Mutating a minibinder against an HTH merR-type domain-containing protein from Bacillales

Target sequence: MGDQPLTIQQAAVRTGLSVHTLRYYEKIGLMEPVARGENGHRSYHTHNLEWIELIARLRNTGMPIADMQRFADLMRQGNDGIGQRRQLLQEHEQTLLAQVKDLQDTLRVLRGKIEYYQAWEARHSKETKQNTE

Starting binder sequence: NPVIPLTAEEVAAILDDLERVGRQGPNEELVLKYLGQADEAGDDDLFDKIVELREKAIADDEARKAAKKAGNQ

Structure prediction before any mutation:
Amino acid sequence: MGDQPLTIQQAAVRTGLSVHTLRYYEKIGLMEPVARGENGHRSYHTHNLEWIELIARLRNTGMPIADMQRFADLMRQGNDGIGQRRQLLQEHEQTLLAQVKDLQDTLRVLRGKIEYYQAWEARHSKETKQNTE
Amino acid sequence: NPVIPLTAEEVAAILDDLERVGRQGPNEELVLKYLGQADEAGDDDLFDKIVELREKAIADDEARKAAKKAGNQ
């Protein structure tokens, strides 16, 4: 609550986005215009960072920029946009669930190969030690 | 650290590339690439023009889709 606001450089480090991406997102309405401090520079407060972190997660998991812009527009509608915001997030949730399933399937394949190589090493390690007597 | 500005030739090449690609539809990856170059060069006019061309590409793409939906084959 007494946290110092961040510069754009600090916000970029905190969020894992580039400075030019933060400027771009502001220009295309993906976030509210960022307040300027006494020195005229952008001043990123906690609510700005929380919003940016959500946007970054949605983008990193494959949400198209246009859908993110639609989500931001619906946020500006307040309570009137709640149903449509929910629907957008539910659509992306299905995309995320599909990604999780693919990762789980890949993990199963990987575990099988690891188990095979571990068994091979155990057999050949014992045979090598017994033969070098 | 010194800012190294883009030459007039480099600026023209960026804008030409964005206009050419933008005629085929929006390309957010290319936009972000060139925004990075404009930002590193401290070229705010180019930065703003890149965003303008992105908006134009979206508007043009939407117009083409609307014309096709209206049965203009």
């Amino acid at each position: 609550m007494g946290d110092q606001p961040l510069t754009i450089q600090q916000a970029a480090v905190r969020t894992g986005l580039s400075v030019h991406t933060l400027r771009y997102y502001e220009k295309i309405g993906l976030m509210e215009p960022v307040a300027r401090g006494e020195n005229g520079h952008r001043s990123y407060h906690t609510h700005n960072l929380e919003w940016i972190e959500l946007i970054a997660r949605l983008r990193n998991t494959g949400m198209p920029i246009a859908d993110m812009q639609r989500f931001a527009d619906l946020m500006r509608q307040g309570n009137d946009g709640i149903g449509q915001r929910r629907q957008l997030l539910q659509e992306h949730e299905q995309t995320l669930l599909a990604q999780v399933k693919d990762l789980q399937d890949t993990l199963r394949v990987l575990r099988g190969k690891i188990e095979y190589y571990q068994a091979w090493e155990a057999r050949h390690s014992k045979e090598t030690k017994q033969n070098t007597e | 650290n010194p800012v190294i500005p883009l030459t007039a030739e480099e600026v023209a090449a960026i804008l030409d590339d964005l206009e050419r690609v933008g005629r085929q539809g929006p390309n957010e990856e290319l936009v972000l690439k060139y925004l990075g170059q404009a930002d590193e060069a401290g070229d705010d006019d180019l930065f703003d023009k890149i965003v303008e061309l992105r908006e134009k590409a979206i508007a043009d793409d939407e117009a083409r889709k609307a014309a096709k939906k209206a049965g203009n084959q």

All structures and binding changes here are computed predictions, and none has been checked by experiment.

1. Binder Leu35, in helix 2, rests against target Tyr24. Evaluate L35T: better binder, worse binder, or equivalent? Prediction: Worse binder, so the starting design remains the current lead. The variant cannot be placed reliably on the target. Threonine is probably too short and polar to cover the tyrosine ring.

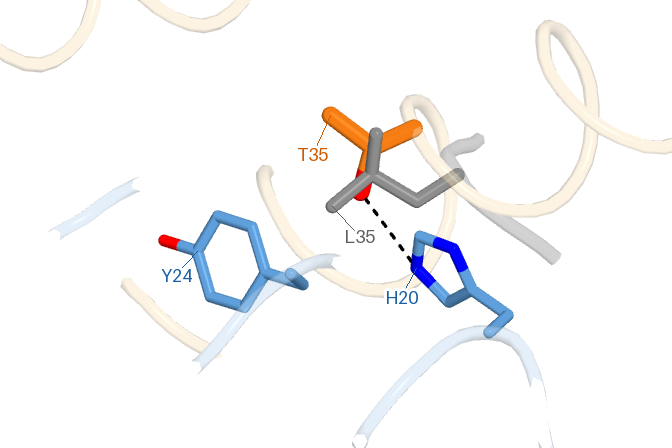
L35T near target His20 and Tyr24, with the old side chain gray, the new one orange and target residues blue. Here and below, any dashes link polar atoms that lie close in one sampled model; the text follows the consensus of the predictions, so the two can differ.

2. Binder Leu46, in helix 3, has no consistent target contact. Does L46A improve binding? Prediction: Yes, and the variant becomes the current lead. Ala46 makes no lasting contact either, so the interface does not explain the gain.

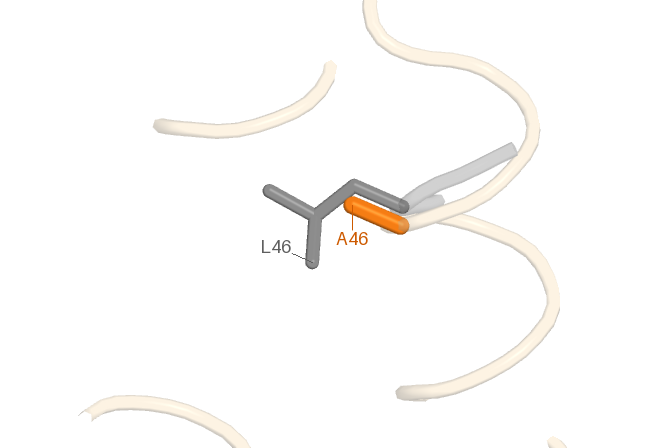
L46A, with no target residue close enough to draw.

3. Binder Glu55 grazes target Ile28 and Gln69. Should E55Q be considered a downgrade from the current lead? Prediction: Yes, a downgrade. Gln55 leans on Ile28 and hydrogen-bonds to Gln69, while binder Leu35 reaches target His20. These added contacts leave the loss unexplained.

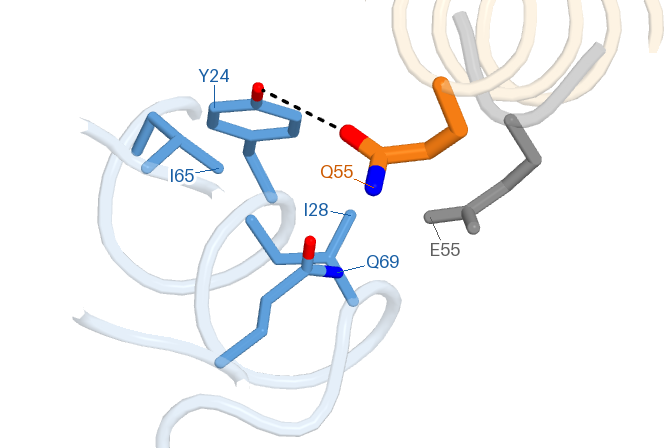
E55Q near target Tyr24, Ile28, Ile65 and Gln69.

4. Binder Leu32 lies against target Tyr24 and makes a backbone hydrogen bond to target His20. Following L32G, how does the binder compare with the current lead? Prediction: It binds far worse. No dependable binding mode emerges. Glycine removes the nonpolar side chain and may also loosen helix 2.

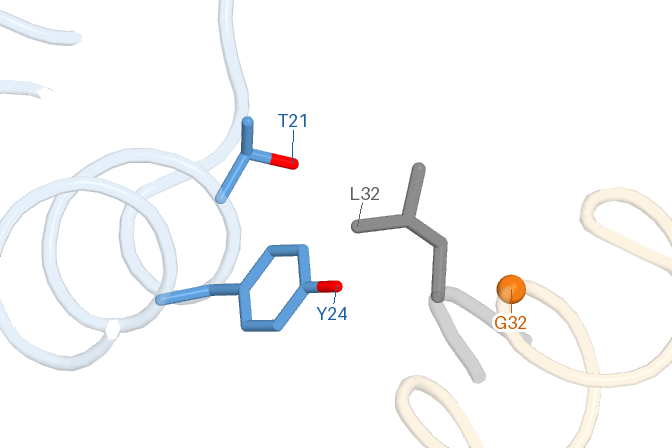
L32G near target Thr21 and Tyr24.

5. In binder helix 3, Phe47 nestles among target His20, Arg23, Tyr24 and Lys27, while Arg54 touches target Tyr24 and hydrogen-bonds to it and Gln69. Does F47M+R54Y retain less affinity than the current lead? Prediction: Yes, far less. Its placement is uncertain. Losing the broad phenyl ring is a plausible cause, but neither mutation is isolated.

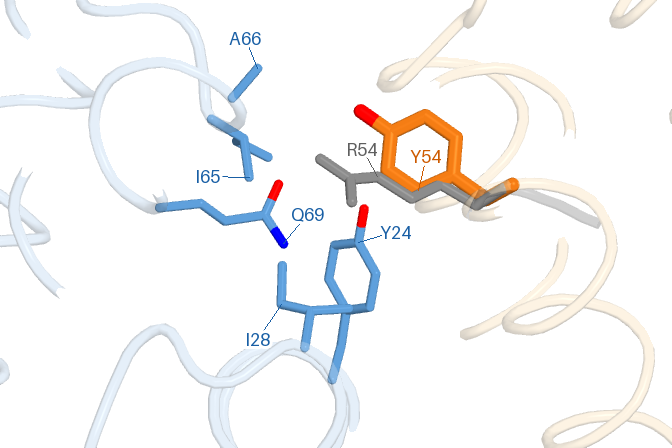
R54Y overlaid on the earlier design's pose, near target Tyr24, Ile65 and Gln69.

6. Binder Glu28 hydrogen-bonds to target Tyr24 and touches Ile65, while binder Asp48 forms a salt bridge with target Lys27. Up, down, or flat: binding after E28M+D48W? Prediction: Sharply down. No convincing complex forms. Both acids become hydrophobic residues, so either lost polar interaction could matter, as could tryptophan's bulk.

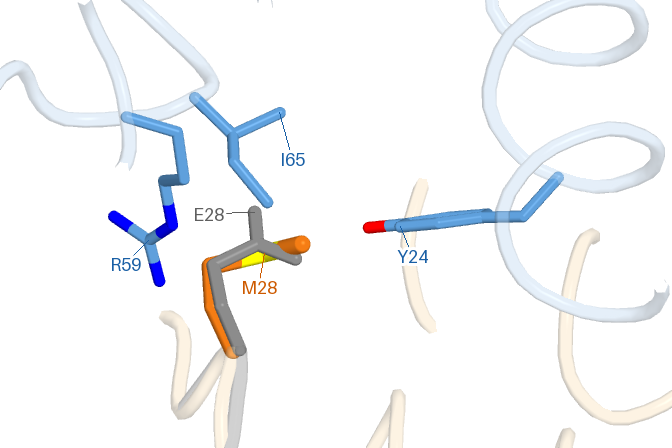
E28M overlaid on the earlier design's pose, near target Tyr24, Arg59 and Ile65.

7. Binder Arg54 hydrogen-bonds to target Tyr24 and Gln69. Is R54P a better, worse or equivalent binder? Prediction: A worse binder. Pro54 only brushes Tyr24, and binder Phe47 loses that ring. Binder Glu28 trades target Tyr24 and Ile65 for a hydrogen bond to Tyr25 and a salt bridge with Arg59. Proline probably distorts helix 3.

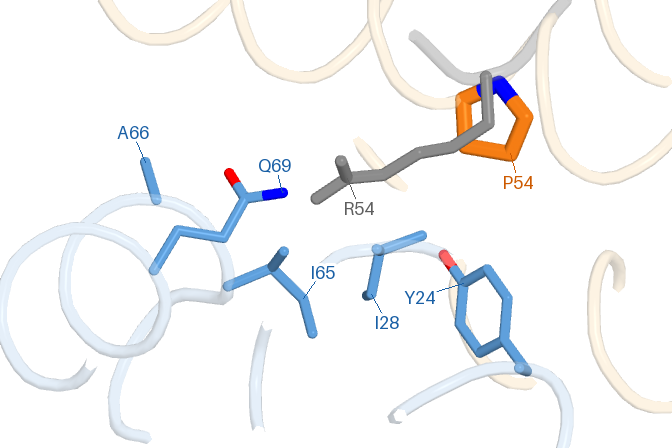
R54P near target Tyr24, Ile65 and Gln69.

8. Binder Gly36 skims target His20, and binder Arg54 engages target Tyr24 and Gln69. Does G36S+R54Y improve binding? Prediction: No, it is roughly neutral and is not kept. Ser36 meets His20, and Tyr54 lies against target Tyr24 and Ile65. Binder Glu28 adds packing against Tyr24 and a salt bridge with target Arg59, binder Glu55 reaches target Ile28, and binder Val31 loses Tyr24. Gains and losses may cancel. The result also casts suspicion on F47M in round 5.

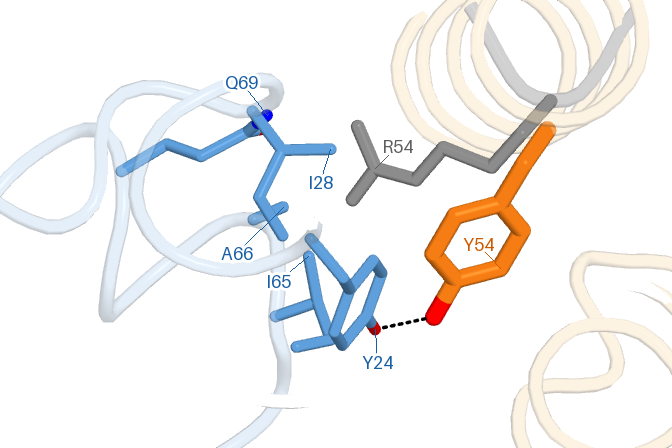
R54Y near target Tyr24, Ile28 and Ile65.

9. Binder Leu32 contacts target His20 and Tyr24. Should L32F count as a downgrade from the current lead? Prediction: Yes, a downgrade. Phe32 touches target Thr21, Tyr24 and Ile65 but lacks the backbone hydrogen bond to His20. Since glycine also fares poorly, leucine's intermediate size seems to fit.

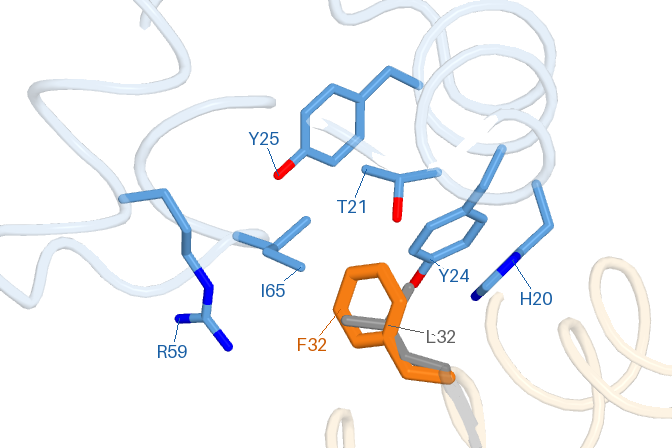
L32F near target His20, Thr21, Tyr24 and Ile65.

10. Binder Gln37 has no regular target partner, while binder Asp39 touches target His20 and forms a salt bridge with Arg23. Following Q37R+D39Q, how does the binder compare with the current lead? Prediction: It binds better, and both mutations carry forward. Gln39 contacts target Val19 and His20 and hydrogen-bonds to Arg23, while binder Leu35 gains His20. Glutamine's longer reach may help, though Arg37 could contribute despite holding no target contact.

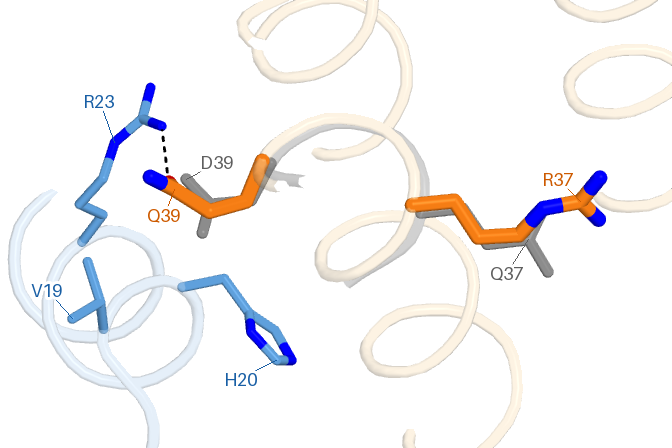
Q37R+D39Q near target Val19, His20 and Arg23.

11. Binder Leu35 spans target His20 and Tyr24, and binder Gln39 meets target Val19, His20 and Arg23. Does L35A+Q39E retain less affinity than the current lead? Prediction: Yes, much less. Its position on the target is unresolved. Trimming Leu35 probably costs packing, echoing round 1, but the added charge may also hurt.

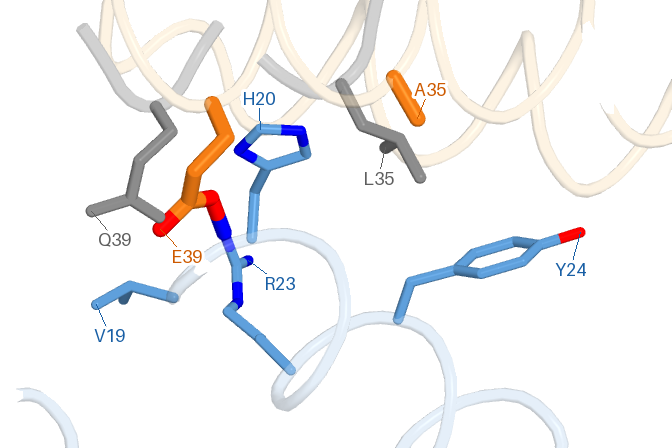
L35A+Q39E near target Val19, His20, Arg23 and Tyr24.

12. Binder Leu35 and Phe47 both touch target His20 and Tyr24, with Phe47 also covering target Arg23 and Lys27. Up, down, or flat: binding after L35A+F47L? Prediction: Far down. Ala35 keeps only Tyr24, and Leu47 only Lys27. Binder Glu28, Leu32 and Gln39 lose their hydrogen bonds, although binder Leu32 and Val51 gain packing against target His20 and Ile28, respectively. The smaller side chains likely underfill the interface.

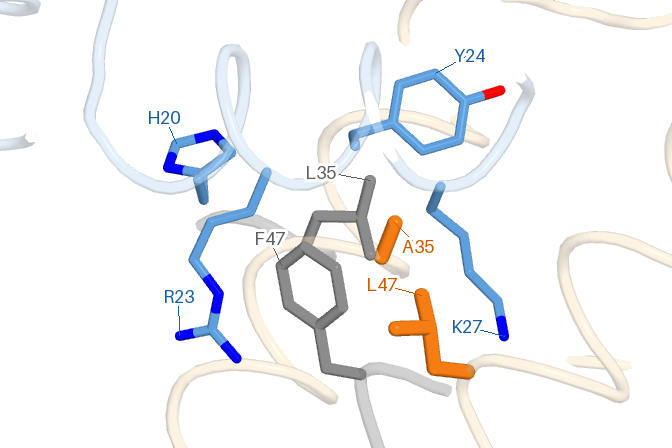
L35A+F47L near target His20, Arg23, Tyr24 and Lys27.

13. Binder Phe47 covers target His20, Arg23, Tyr24 and Lys27, while binder Glu55 brushes target Ile28 and Gln69. Evaluate F47V+E55M: better, worse, or equivalent? Prediction: A far worse binder. No trustworthy arrangement appears. Short, branched valine probably cannot replace the ring, though Met55 may share the blame.

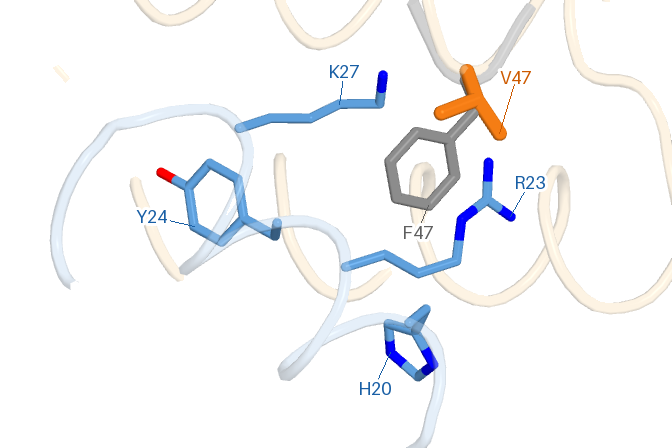
F47V overlaid on the earlier design's pose, near target His20, Arg23, Tyr24 and Lys27.

14. Binder Glu28 hydrogen-bonds to target Tyr24 and rests on Ile65. Does E28G improve binding? Prediction: No, it makes binding much worse. The variant has no reliable placement. Removing the side chain presumably forfeits both contacts, and glycine may destabilize helix 2.

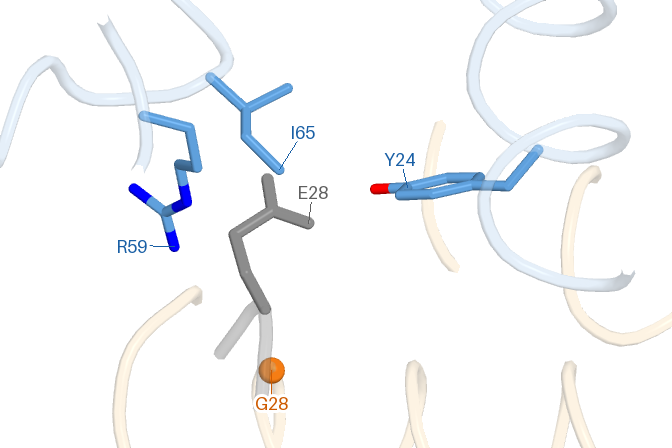
E28G overlaid on the earlier design's pose, near target Tyr24, Arg59 and Ile65.

15. Binder Asp48 pairs with target Lys27, and binder Ile58 just reaches target Ala66. Is D48W+I58F a downgrade from the current lead? Prediction: Yes, a large one. The complex is poorly defined. D48W also appears in round 6, suggesting that the lost salt bridge or added bulk matters, but it is never tested alone.

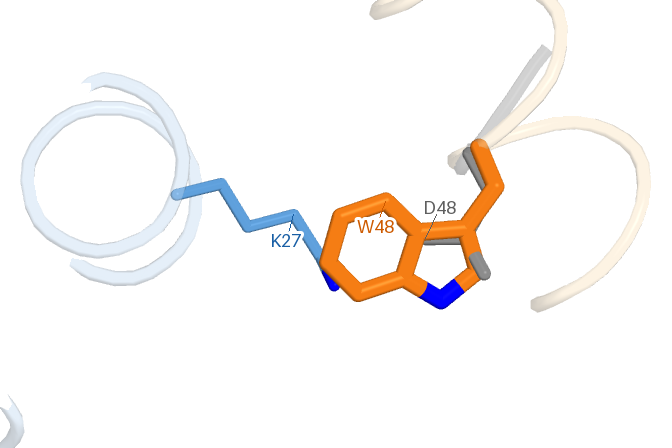
D48W overlaid on the earlier design's pose, near target Lys27.

16. Binder Arg54 hydrogen-bonds to target Tyr24 and Gln69, and binder Glu55 lightly touches target Ile28 and Gln69. Following R54M+E55L, how does the binder compare with the current lead? Prediction: It binds better and becomes the current lead. Met54 rests on Tyr24, and Leu55 on Ile28. Binder Glu28 adds packing against Tyr24 and a salt bridge with target Arg59, binder Ile58 gains target Ile65, and binder Phe47 loses Tyr24. Nonpolar side chains seem to suit this hydrophobic patch, with the credit belonging to the pair.

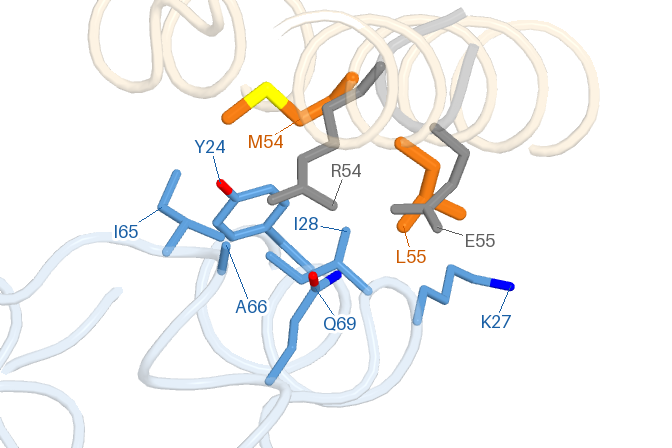
R54M+E55L near target Tyr24, Ile28, Ile65 and Gln69.

17. Binder Phe47 now contacts target His20, Arg23 and Lys27, and binder Glu62 touches target Ala66. Does F47E+E62W retain less affinity than the current lead? Prediction: Yes, far less. Glu47 forms salt bridges with Arg23 and Lys27, and Trp62 meets target Arg70. Binder Pro26 and Met54 gain target Ile65, and binder Gln39 hydrogen-bonds to His20. However, binder Val31 loses target Tyr24, and binder Leu32 loses target His20 and Thr21. Charge pairing may not replace aromatic packing, though Trp62 could also shift the binder.

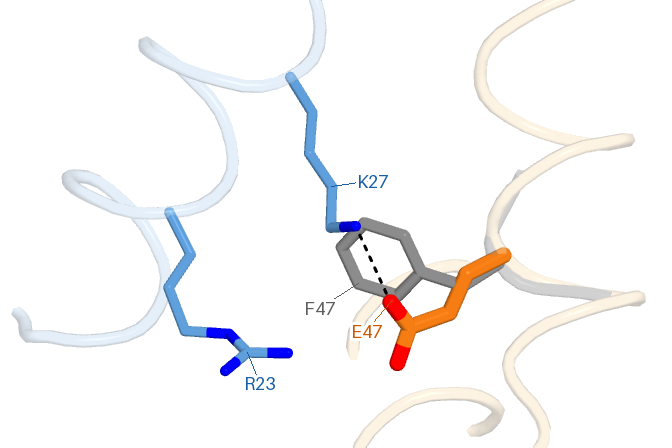
F47E near target Arg23 and Lys27, with the old binder overlaid on the new pose.

The best design comes from round 16 and carries L46A+Q37R+D39Q+R54M+E55L. It is predicted to bind far better than the start, with a confidently modelled interface.

Final binder sequence: NPVIPLTAEEVAAILDDLERVGRQGPNEELVLKYLGRAQEAGDDDAFDKIVELMLKAIADDEARKAAKKAGNQ

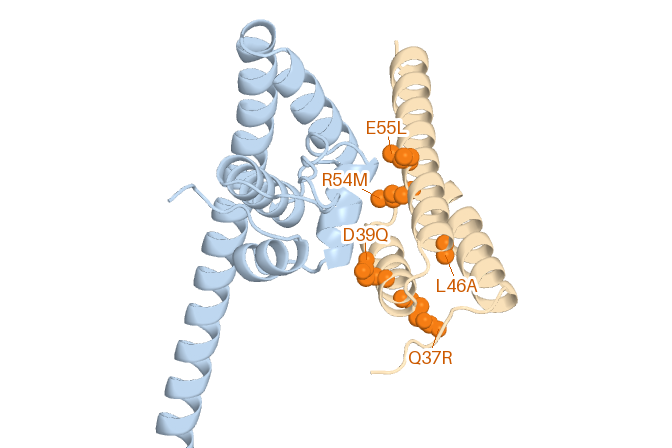
The final complex, with the target pale blue, the binder pale orange and side chains that differ from the start as orange spheres.

The predictions favor a binder whose helices 2 and 3 cover target His20 and Tyr24 and their neighbors with well-sized hydrophobic side chains. That means leucine at binder positions 32 and 35 and, judging from paired mutations, phenylalanine at 47. Binder Met54 and Leu55 together extend this cover to target Ile28, while binder Ile58 lies against target Ile65, Ala66 and Gln69.

Around this core, the favored design has polar partners: binder Glu28 for target Tyr24 and Arg59, binder Gln39 and Asp44 for target Arg23, and binder Asp48 for target Lys27. It also keeps binder Ala46 and Arg37, though neither has a consistent target contact.

In the binder, the predictions argue against glycine or proline at the helical contact positions tested, smaller residues at 35 or 47, phenylalanine at 32 and probably tryptophan at 48. Extra hydrogen bonds or salt bridges do not by themselves ensure better predicted binding.